# A nanobody against a DUF4287 domain-containing protein

The target, a DUF4287 domain-containing protein, ends in a glutamine that follows the last helix of the chain shown. As the terminal residue, it offers a flexible amide side chain and a free stretch of backbone for hydrogen bonding.

Target sequence: MGLSPKEMETAIINNLPAKTGKSINEWFNVLLKENLASNKEMKACLKEKHQVGHFQAQTIVKMYLEQ

Starting nanobody: QVQLVESGGGLVQAGGSLRLSCAASGRTSNVNPIGWFRQAPGKEREIVGAISPVRGRTYYADSVRGRVTISRDYAQNTVYLQMNSLKPEDTAVYYCAAMQYASRSGLRDESYYAYWGQGTQVTVSS

Folding the sequences together gives this model.
Amino acid sequence: MGLSPKEMETAIINNLPAKTGKSINEWFNVLLKENLASNKEMKACLKEKHQVGHFQAQTIVKMYLEQ
Amino acid sequence: QVQLVESGGGLVQAGGSLRLSCAASGRTSNVNPIGWFRQAPGKEREIVGAISPVRGRTYYADSVRGRVTISRDYAQNTVYLQMNSLKPEDTAVYYCAAMQYASRSGLRDESYYAYWGQGTQVTVSS
């Protein structure tokens, strides 16, 4: 019994406060303020400037761009 | 948590226009997708339309196609539902609702909306 893609995504989102110190919505506001143009720039910002893990940064940016 | 307050409902003549407002408050409420729903007497609640506020994308139900526009005032954290060419069948209680976090696949799905306003009555007379 493995997690579905949606269940895995939800688990990552729910764990963001514990893993990163901010909720997904708080990260969206960070990205809005940075006003970056590309997927790569957004991930790099989260990983390098904000110390977000690779998997968490990937999920945050994916969700942000799907808006 | 997100709080939503609808306003702008009332009595309007058929063919008229009305703008509903949904004021959102709460930390990070500016990024939650907002949907407008309505429930007429004796009917199931149905989506009218929705907006994904981070990038501004909108959805409109076929029943209101061409007659409504959803827009957002980022400074006031308010979402508007502009309704034109109103018909008696548009009579309903209108609700705004917010998703806890964004999902484009869930914009049309009432079960994805975690926060709900109290509703505002719109009555369209002949």

All structures and outcomes here were computed, with a modelled interface rather than an experiment deciding each comparison. Each variant was built on, and compared with, the best design so far, called the reference. Nanobody residues are numbered sequentially, and swaps always concern the nanobody.

## The three binding loops

The first variant changed Asn32 to Thr in CDR1 and Val54 to Ile in CDR2. Neither old residue had assignable contacts, since the starting design lacked a reliable pose. Predicted binding was stronger, and this variant became the reference. Ile54 lay against target Phe28, Tyr64 and Gln67, while Thr32 only grazed target Asn25. The larger hydrophobic side chain probably suited the aromatic surface, although the swaps were not separated.

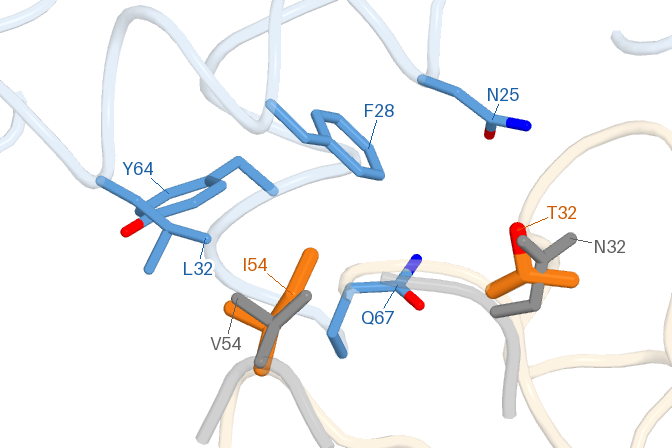
Val54 to Ile and Asn32 to Thr near target Phe28, Tyr64 and Asn25, with old side chains gray, new ones orange and target residues blue. Each close-up shows one of several predicted models, with close polar atoms joined by dashes; the text goes by what most predictions agree on, which may be fewer bonds.

Next came Ser52 to Trp, Ile54 to Arg and, in CDR3, Tyr101 to Trp. Ser52 had hydrogen-bonded to target Gln67, Ile54 had covered the aromatic patch, and Tyr101 had rested on target Ile13, Ser23 and Ile24. Predicted affinity fell sharply, and no reliable pose remained. Added bulk or a charge against the aromatic rings could have been responsible.

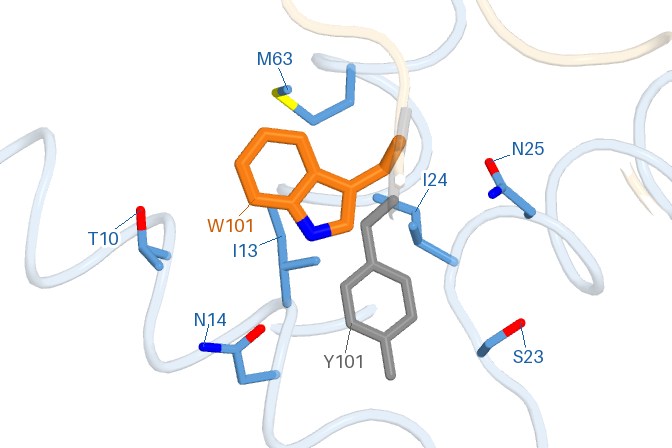
Tyr101 to Trp beside target Ile13, Ser23 and Ile24.

Arg27 to Phe in CDR1 was paired with Arg57 to Lys in CDR2. Arg27 had formed a salt bridge with target Glu26, and Arg57 had hydrogen-bonded to the backbone of target Glu66 and Gln67. The pair was predicted to be very damaging and left the placement uncertain. Phenylalanine cannot form a salt bridge, and lysine offers fewer hydrogen-bond donors than arginine, so either may have mattered.

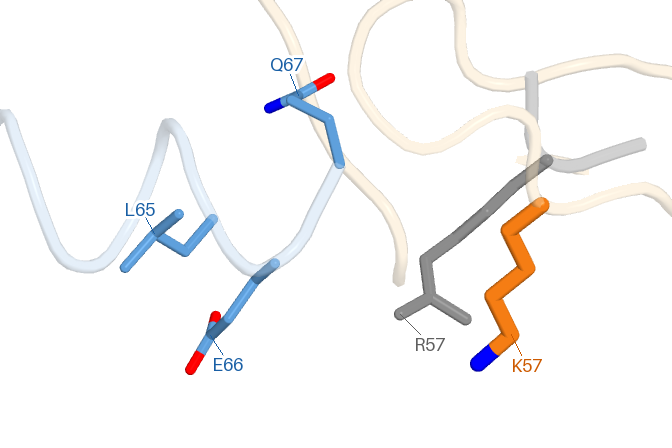
Arg57 to Lys beside target Leu65, Glu66 and Gln67.

Thr28 to Ser and Arg55 to Leu followed. Thr28 had touched target Asn25 and Glu26, hydrogen-bonding to the former, while Arg55 had bonded to the backbone of target Leu65. Predicted binding was much weaker, with no dependable pose. The loss of threonine's methyl group or of arginine's donors might explain this.

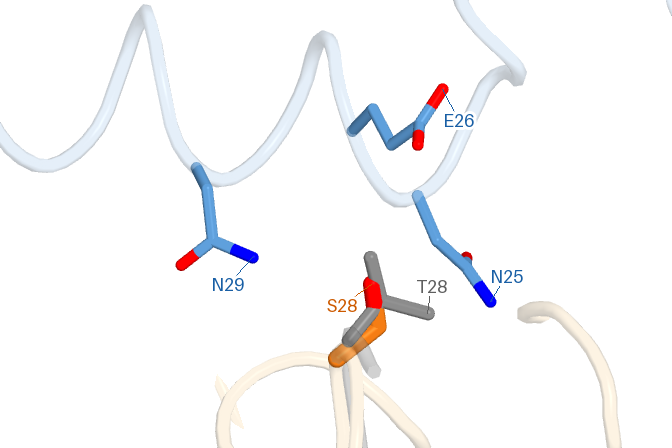
Thr28 to Ser near target Asn25, Glu26 and Asn29.

Thr28 to Ser was then combined with Ser52 to Asn and Ser103 to Thr. Besides the hydrogen bonds of Thr28 and Ser52, this put in play the faint contacts of Ser103 with target Glu9 and Gln67. Predicted affinity fell, and the pose became uncertain. Ser28 was common to two weakened variants, but was never tested alone.

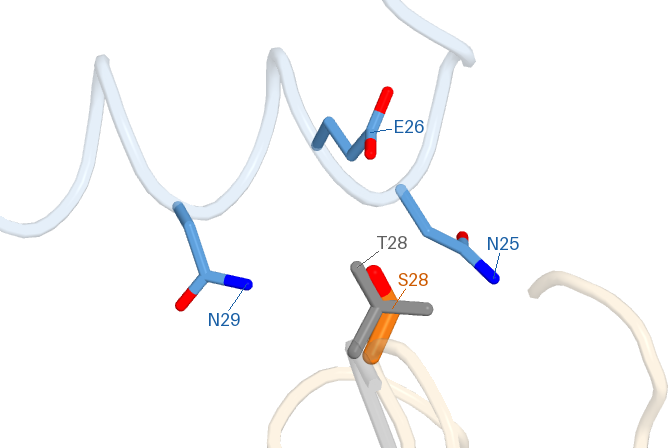
Thr28 to Ser with target Asn25, Glu26 and Asn29.

Val31 to Ser replaced a CDR1 side chain that had packed against target Asn25 and Phe28. This single swap was predicted to be severely damaging, and the model no longer settled on a pose. A small hydroxyl side chain was presumably a poor substitute for valine against the phenyl ring.

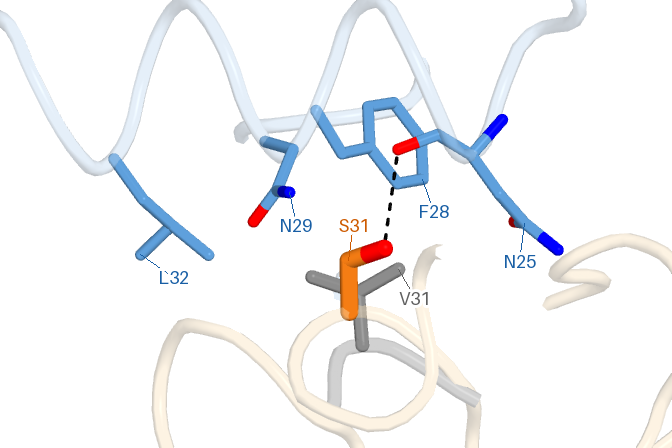
Val31 to Ser beside target Asn25 and Phe28.

## The loops around the target's C-terminus

Ala102 to Leu enlarged a CDR3 residue that had touched target Phe28 and bonded through its backbone to target Asn25. Predicted affinity rose greatly, making this the new reference. The backbone of Leu102 now bonded to target Gln67, and Pro53 packed against the same residue. Val31 gained a backbone bond to target Asn25 and contact with Asn29, while Ile54 left Phe28 and both Ser52 and Arg57 lost some contact with Gln67. Leucine therefore seemed to act by reseating the loops rather than through side-chain packing of its own.

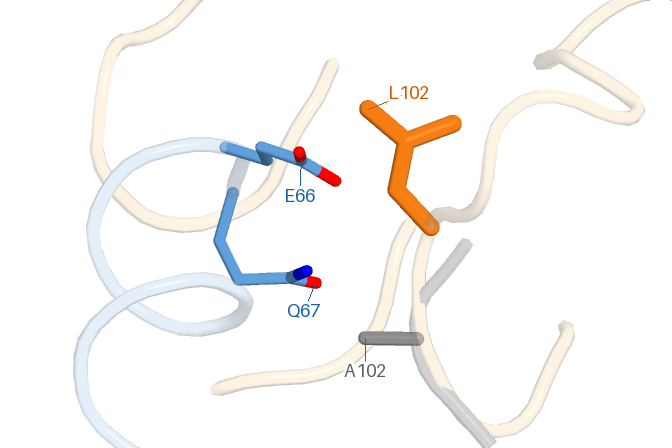
Ala102 to Leu near target Glu66 and Gln67, with the old binder laid onto the new pose.

Ser52 to Thr added a methyl group to a residue hydrogen-bonded to the backbone of target Gln67. The swap was predicted to be tolerated, and the reference stayed unchanged. Threonine kept the bond, probably because it retains a hydroxyl. The backbone bond of Val31 disappeared at no evident cost.

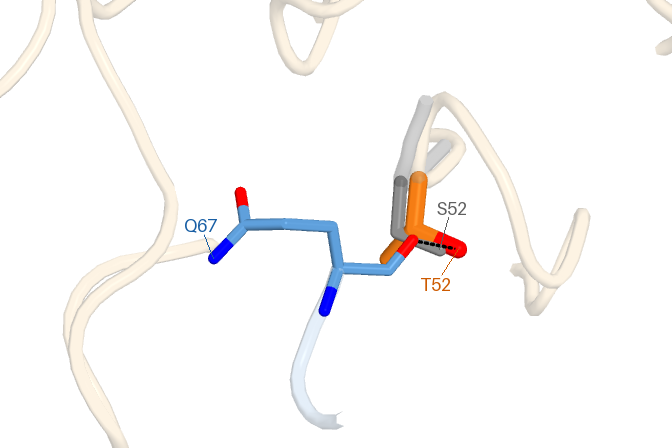
Ser52 to Thr beside target Gln67.

Arg55 to Thr accompanied Leu102 to Ser. Both old residues had made backbone bonds with target Gln67, and Arg55 had also lain along Leu65 and Gln67. Predicted binding was far weaker, and the pose was unresolved. Shorter side chains may have failed to support this arrangement.

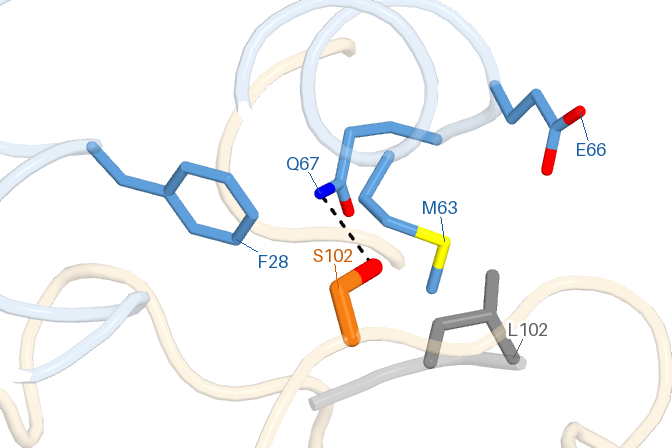
Leu102 to Ser near target Phe28, Met63, Glu66 and Gln67.

Three hydrophobic residues were then exchanged together: Val31 to Ser, Ile54 to Ser and Leu102 to Asn. Val31 had covered target Asn25, Phe28 and Asn29, Ile54 had touched Tyr64 and Gln67, and Leu102 had bonded to Gln67. Predicted affinity dropped steeply, with no convincing pose. The earlier result for Ser31 suggested that it alone might have sufficed.

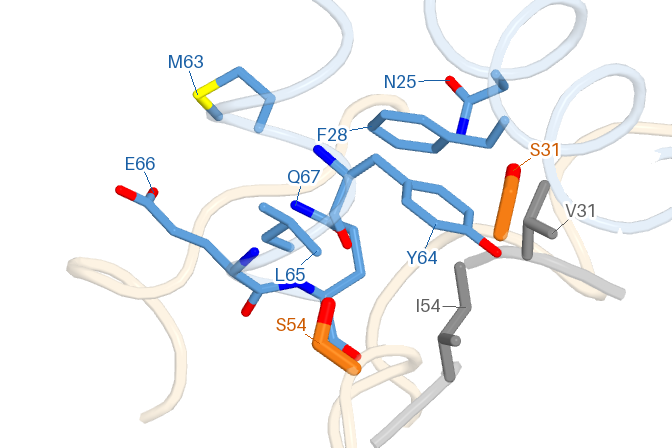
Val31 to Ser and Ile54 to Ser near target Phe28, Tyr64 and Gln67, with the variant laid onto the earlier pose.

## CDR3 and its neighbours

Gln100 to Asn was tested with Arg104 to Trp. The backbone of Gln100 had bonded to target Asn25, whereas Arg104 had no persistent partner. Predicted binding was weaker. Asn100 kept the bond and Trp104 made no lasting contact. Only the apparently dispensable Val31 backbone bond was lost, so the contacts did not explain the decline.

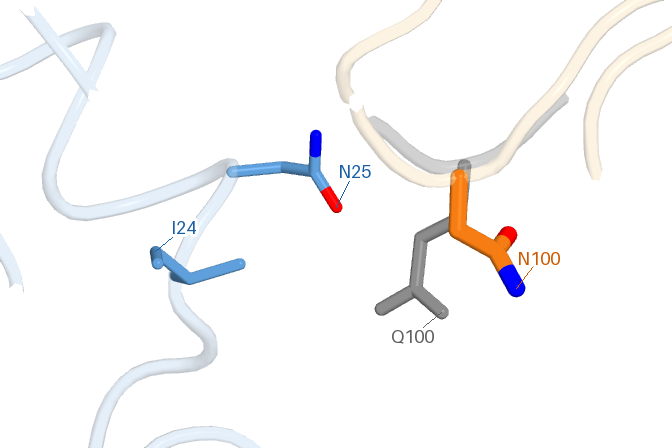
Gln100 to Asn near target Ile24 and Asn25.

Ala114 to Asp altered a CDR3 position with no steady target contact. It was predicted to be highly damaging. Asp114 also stayed clear of the target, while Arg104 gained contact with target Glu66 and Val31 lost its backbone bond. An indirect effect of the charge on loop shape was possible, but the contacts gave no clear cause.

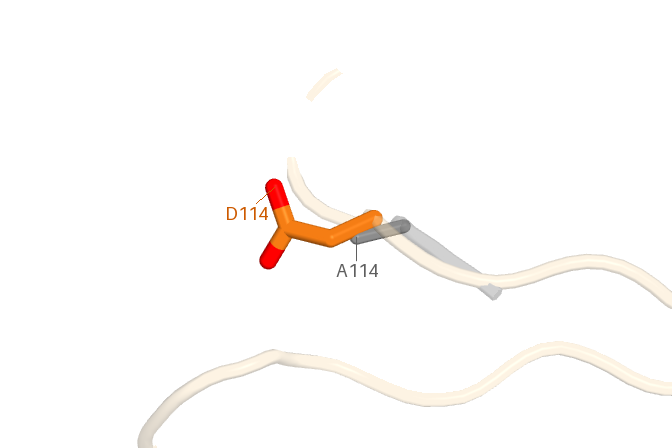
Ala114 to Asp, with no target residue close enough to be drawn.

Leu102 to Arg put a long, charged side chain on the residue whose backbone bonded to target Gln67. Predicted affinity fell heavily, and no trustworthy pose emerged. Size alone was evidently not what leucine supplied.

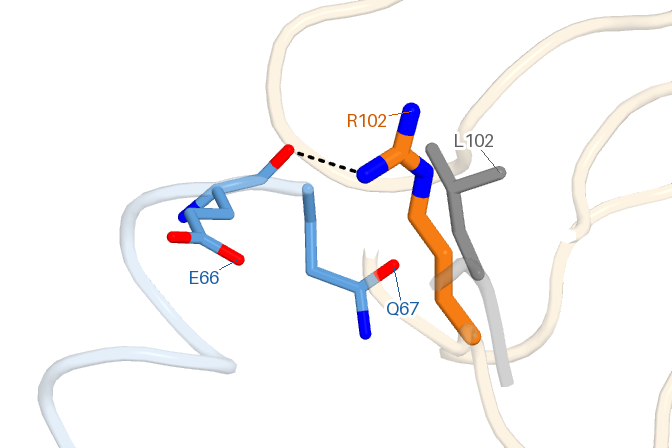
Leu102 to Arg near target Glu66 and Gln67.

Leu102 to Thr was joined by Ser103 to Ala, changing that same bonded residue and a neighbour that had brushed target Met63. Predicted binding was much weaker, and the placement was again uncertain. The polar, branched threonine was a plausible cause, though not an isolated one.

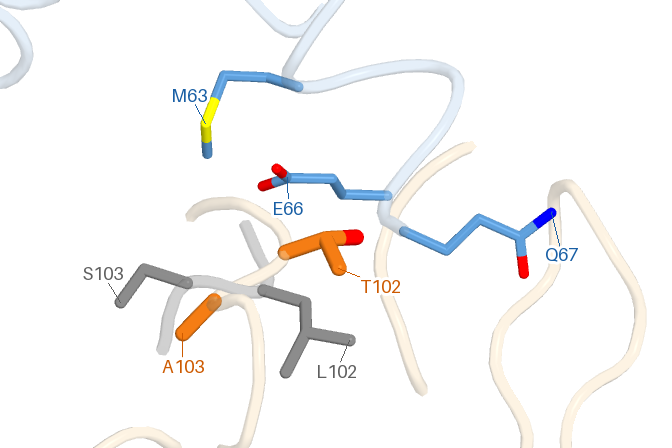
Leu102 to Thr and Ser103 to Ala near target Met63, Glu66 and Gln67.

Leu102 to His set an imidazole ring at the position bonded to target Gln67. The swap was predicted to be strongly damaging. His102 packed against Gln67 but lost the backbone bond. Ser52 also lost its bond to Gln67, and Val31 its bond to target Asn25 and contact with Asn29. Taken together, the variants suggested that an aliphatic side chain of leucine's size best supported the loop.

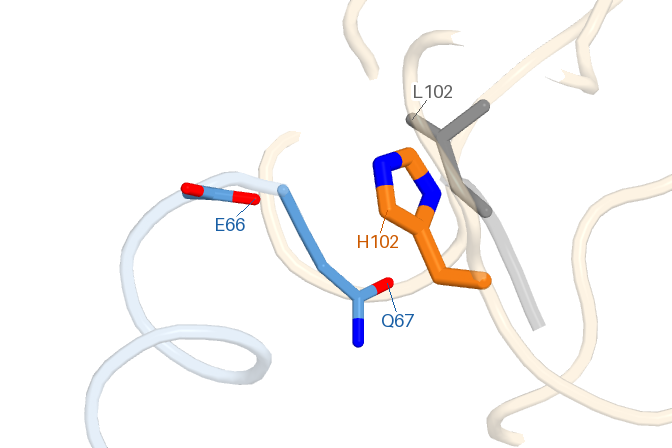
Leu102 to His near target Glu66 and Gln67.

## CDR1 and the rim of the interface

Thr32 to Asn, Pro53 to Val and Ile54 to Asn were made together. Thr32 had grazed target Asn25, Pro53 had touched Gln67, and Ile54 had packed against Tyr64 and Gln67. Predicted affinity fell a long way, leaving no reliable pose. Losing proline's rigidity or isoleucine's hydrophobic surface probably mattered more than changing the marginal Thr32.

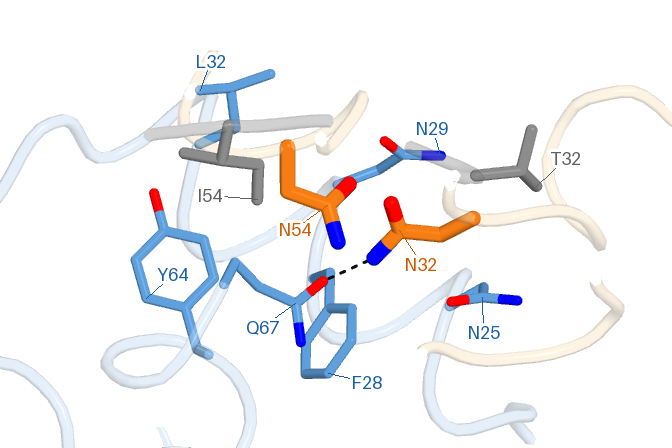
Ile54 to Asn and Thr32 to Asn near target Asn25, Tyr64 and Gln67.

Val31 to Arg and Gln100 to Leu changed two residues whose backbones had bonded to target Asn25, with Val31 also packing against Phe28. Predicted binding was far weaker, and the pose was lost. Arginine may have been too long and polar for valine's place, although Leu100 could have contributed.

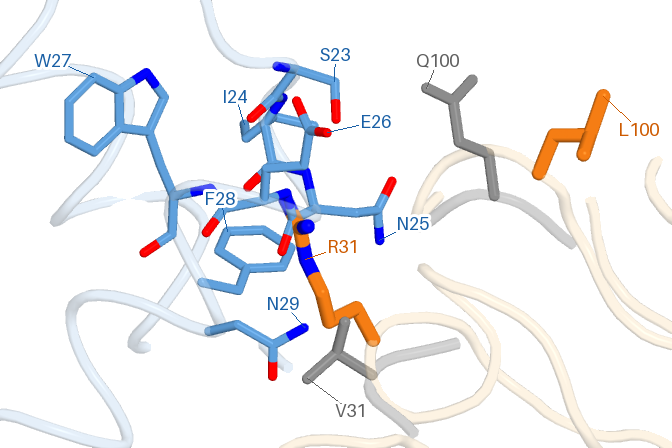
Val31 to Arg and Gln100 to Leu near target Asn25 and Phe28, with the variant laid onto the earlier pose.

Thr28 to Lys replaced a residue lying against target Asn25 and Glu26. The model predicted a large loss of affinity and gave no settled pose. Despite the nearby acid, the compact, branched shape of threonine apparently mattered more than a complementary charge.

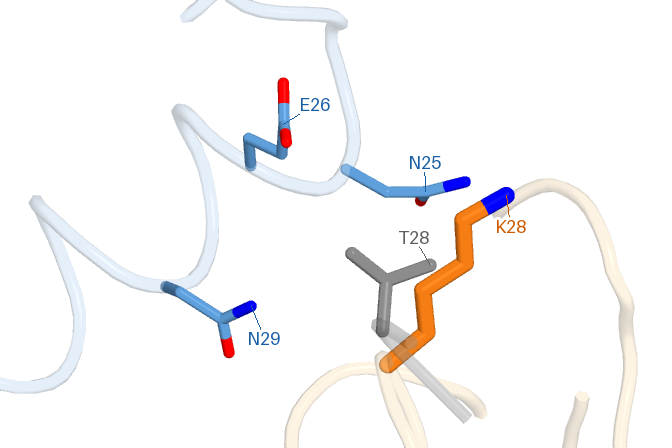
Thr28 to Lys near target Asn25, Glu26 and Asn29.

Thr32 to Asn and Ser52 to Thr were combined with Tyr112 to Arg in CDR3. Thr32 had skimmed target Asn25, Ser52 had bonded to the backbone of target Gln67, and Tyr112 had no stable contact. The combination was predicted to be advantageous and became the reference. Asn32 and Thr52 touched their partners only lightly, Arg112 made no steady contact, and Val31 lost its backbone bond and its contact with target Asn29. These contacts did not explain the gain, and no single swap could be credited.

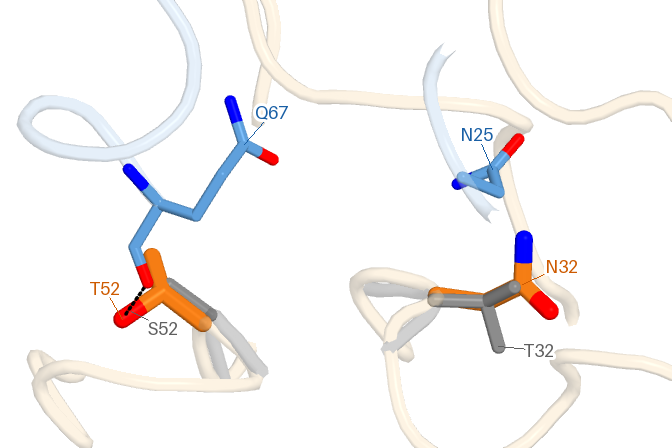
Ser52 to Thr and Thr32 to Asn near target Gln67 and Asn25.

## The interface as a whole

That last variant was the best overall, with a confidently modelled interface and far stronger predicted binding than the start. It carried Thr52, Ile54, Leu102 and Arg112, while position 32 had returned to Asn.

Final nanobody: QVQLVESGGGLVQAGGSLRLSCAASGRTSNVNPIGWFRQAPGKEREIVGAITPIRGRTYYADSVRGRVTISRDYAQNTVYLQMNSLKPEDTAVYYCAAMQYLSRSGLRDESRYAYWGQGTQVTVSS

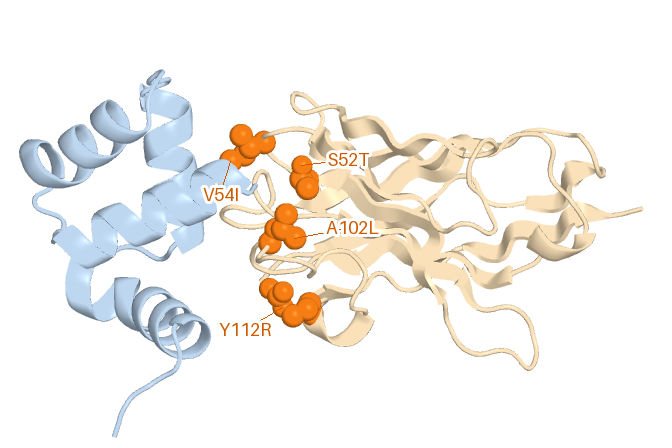
The final complex, with the target pale blue, the binder pale orange and side chains differing from the start as orange spheres.

The predictions favored a binder that surrounded the target's terminal Gln67. Nanobody Ile54, Arg55 and Leu102 made backbone bonds to it, Pro53 packed against it, and Arg57 bonded to the backbone of target Glu66. Aliphatic side chains suited this region: leucine at nanobody position 102, which had the clearest support, and isoleucine at 54, against target Leu32 and Tyr64. Position 52 accepted either serine or threonine.

Along the target helix bearing Asn25 and Phe28, the predictions favored compact, branched side chains, namely nanobody Thr28 and Val31. Around them, Arg27 paired with target Glu26, Asn30 bonded to target Asn29, the Gln100 backbone bonded to target Asn25, and Tyr101 covered target Ile13, Ile24, Phe28 and Met63. The side-chain needs of these four were never tested singly.

The clearest swaps to avoid in the nanobody were serine at 31, lysine at 28, arginine or histidine at 102, and aspartate at 114, even though that position lay off the interface. Polar residues at 54 and replacements of the interface arginines were also disfavored, but only in combination with other swaps.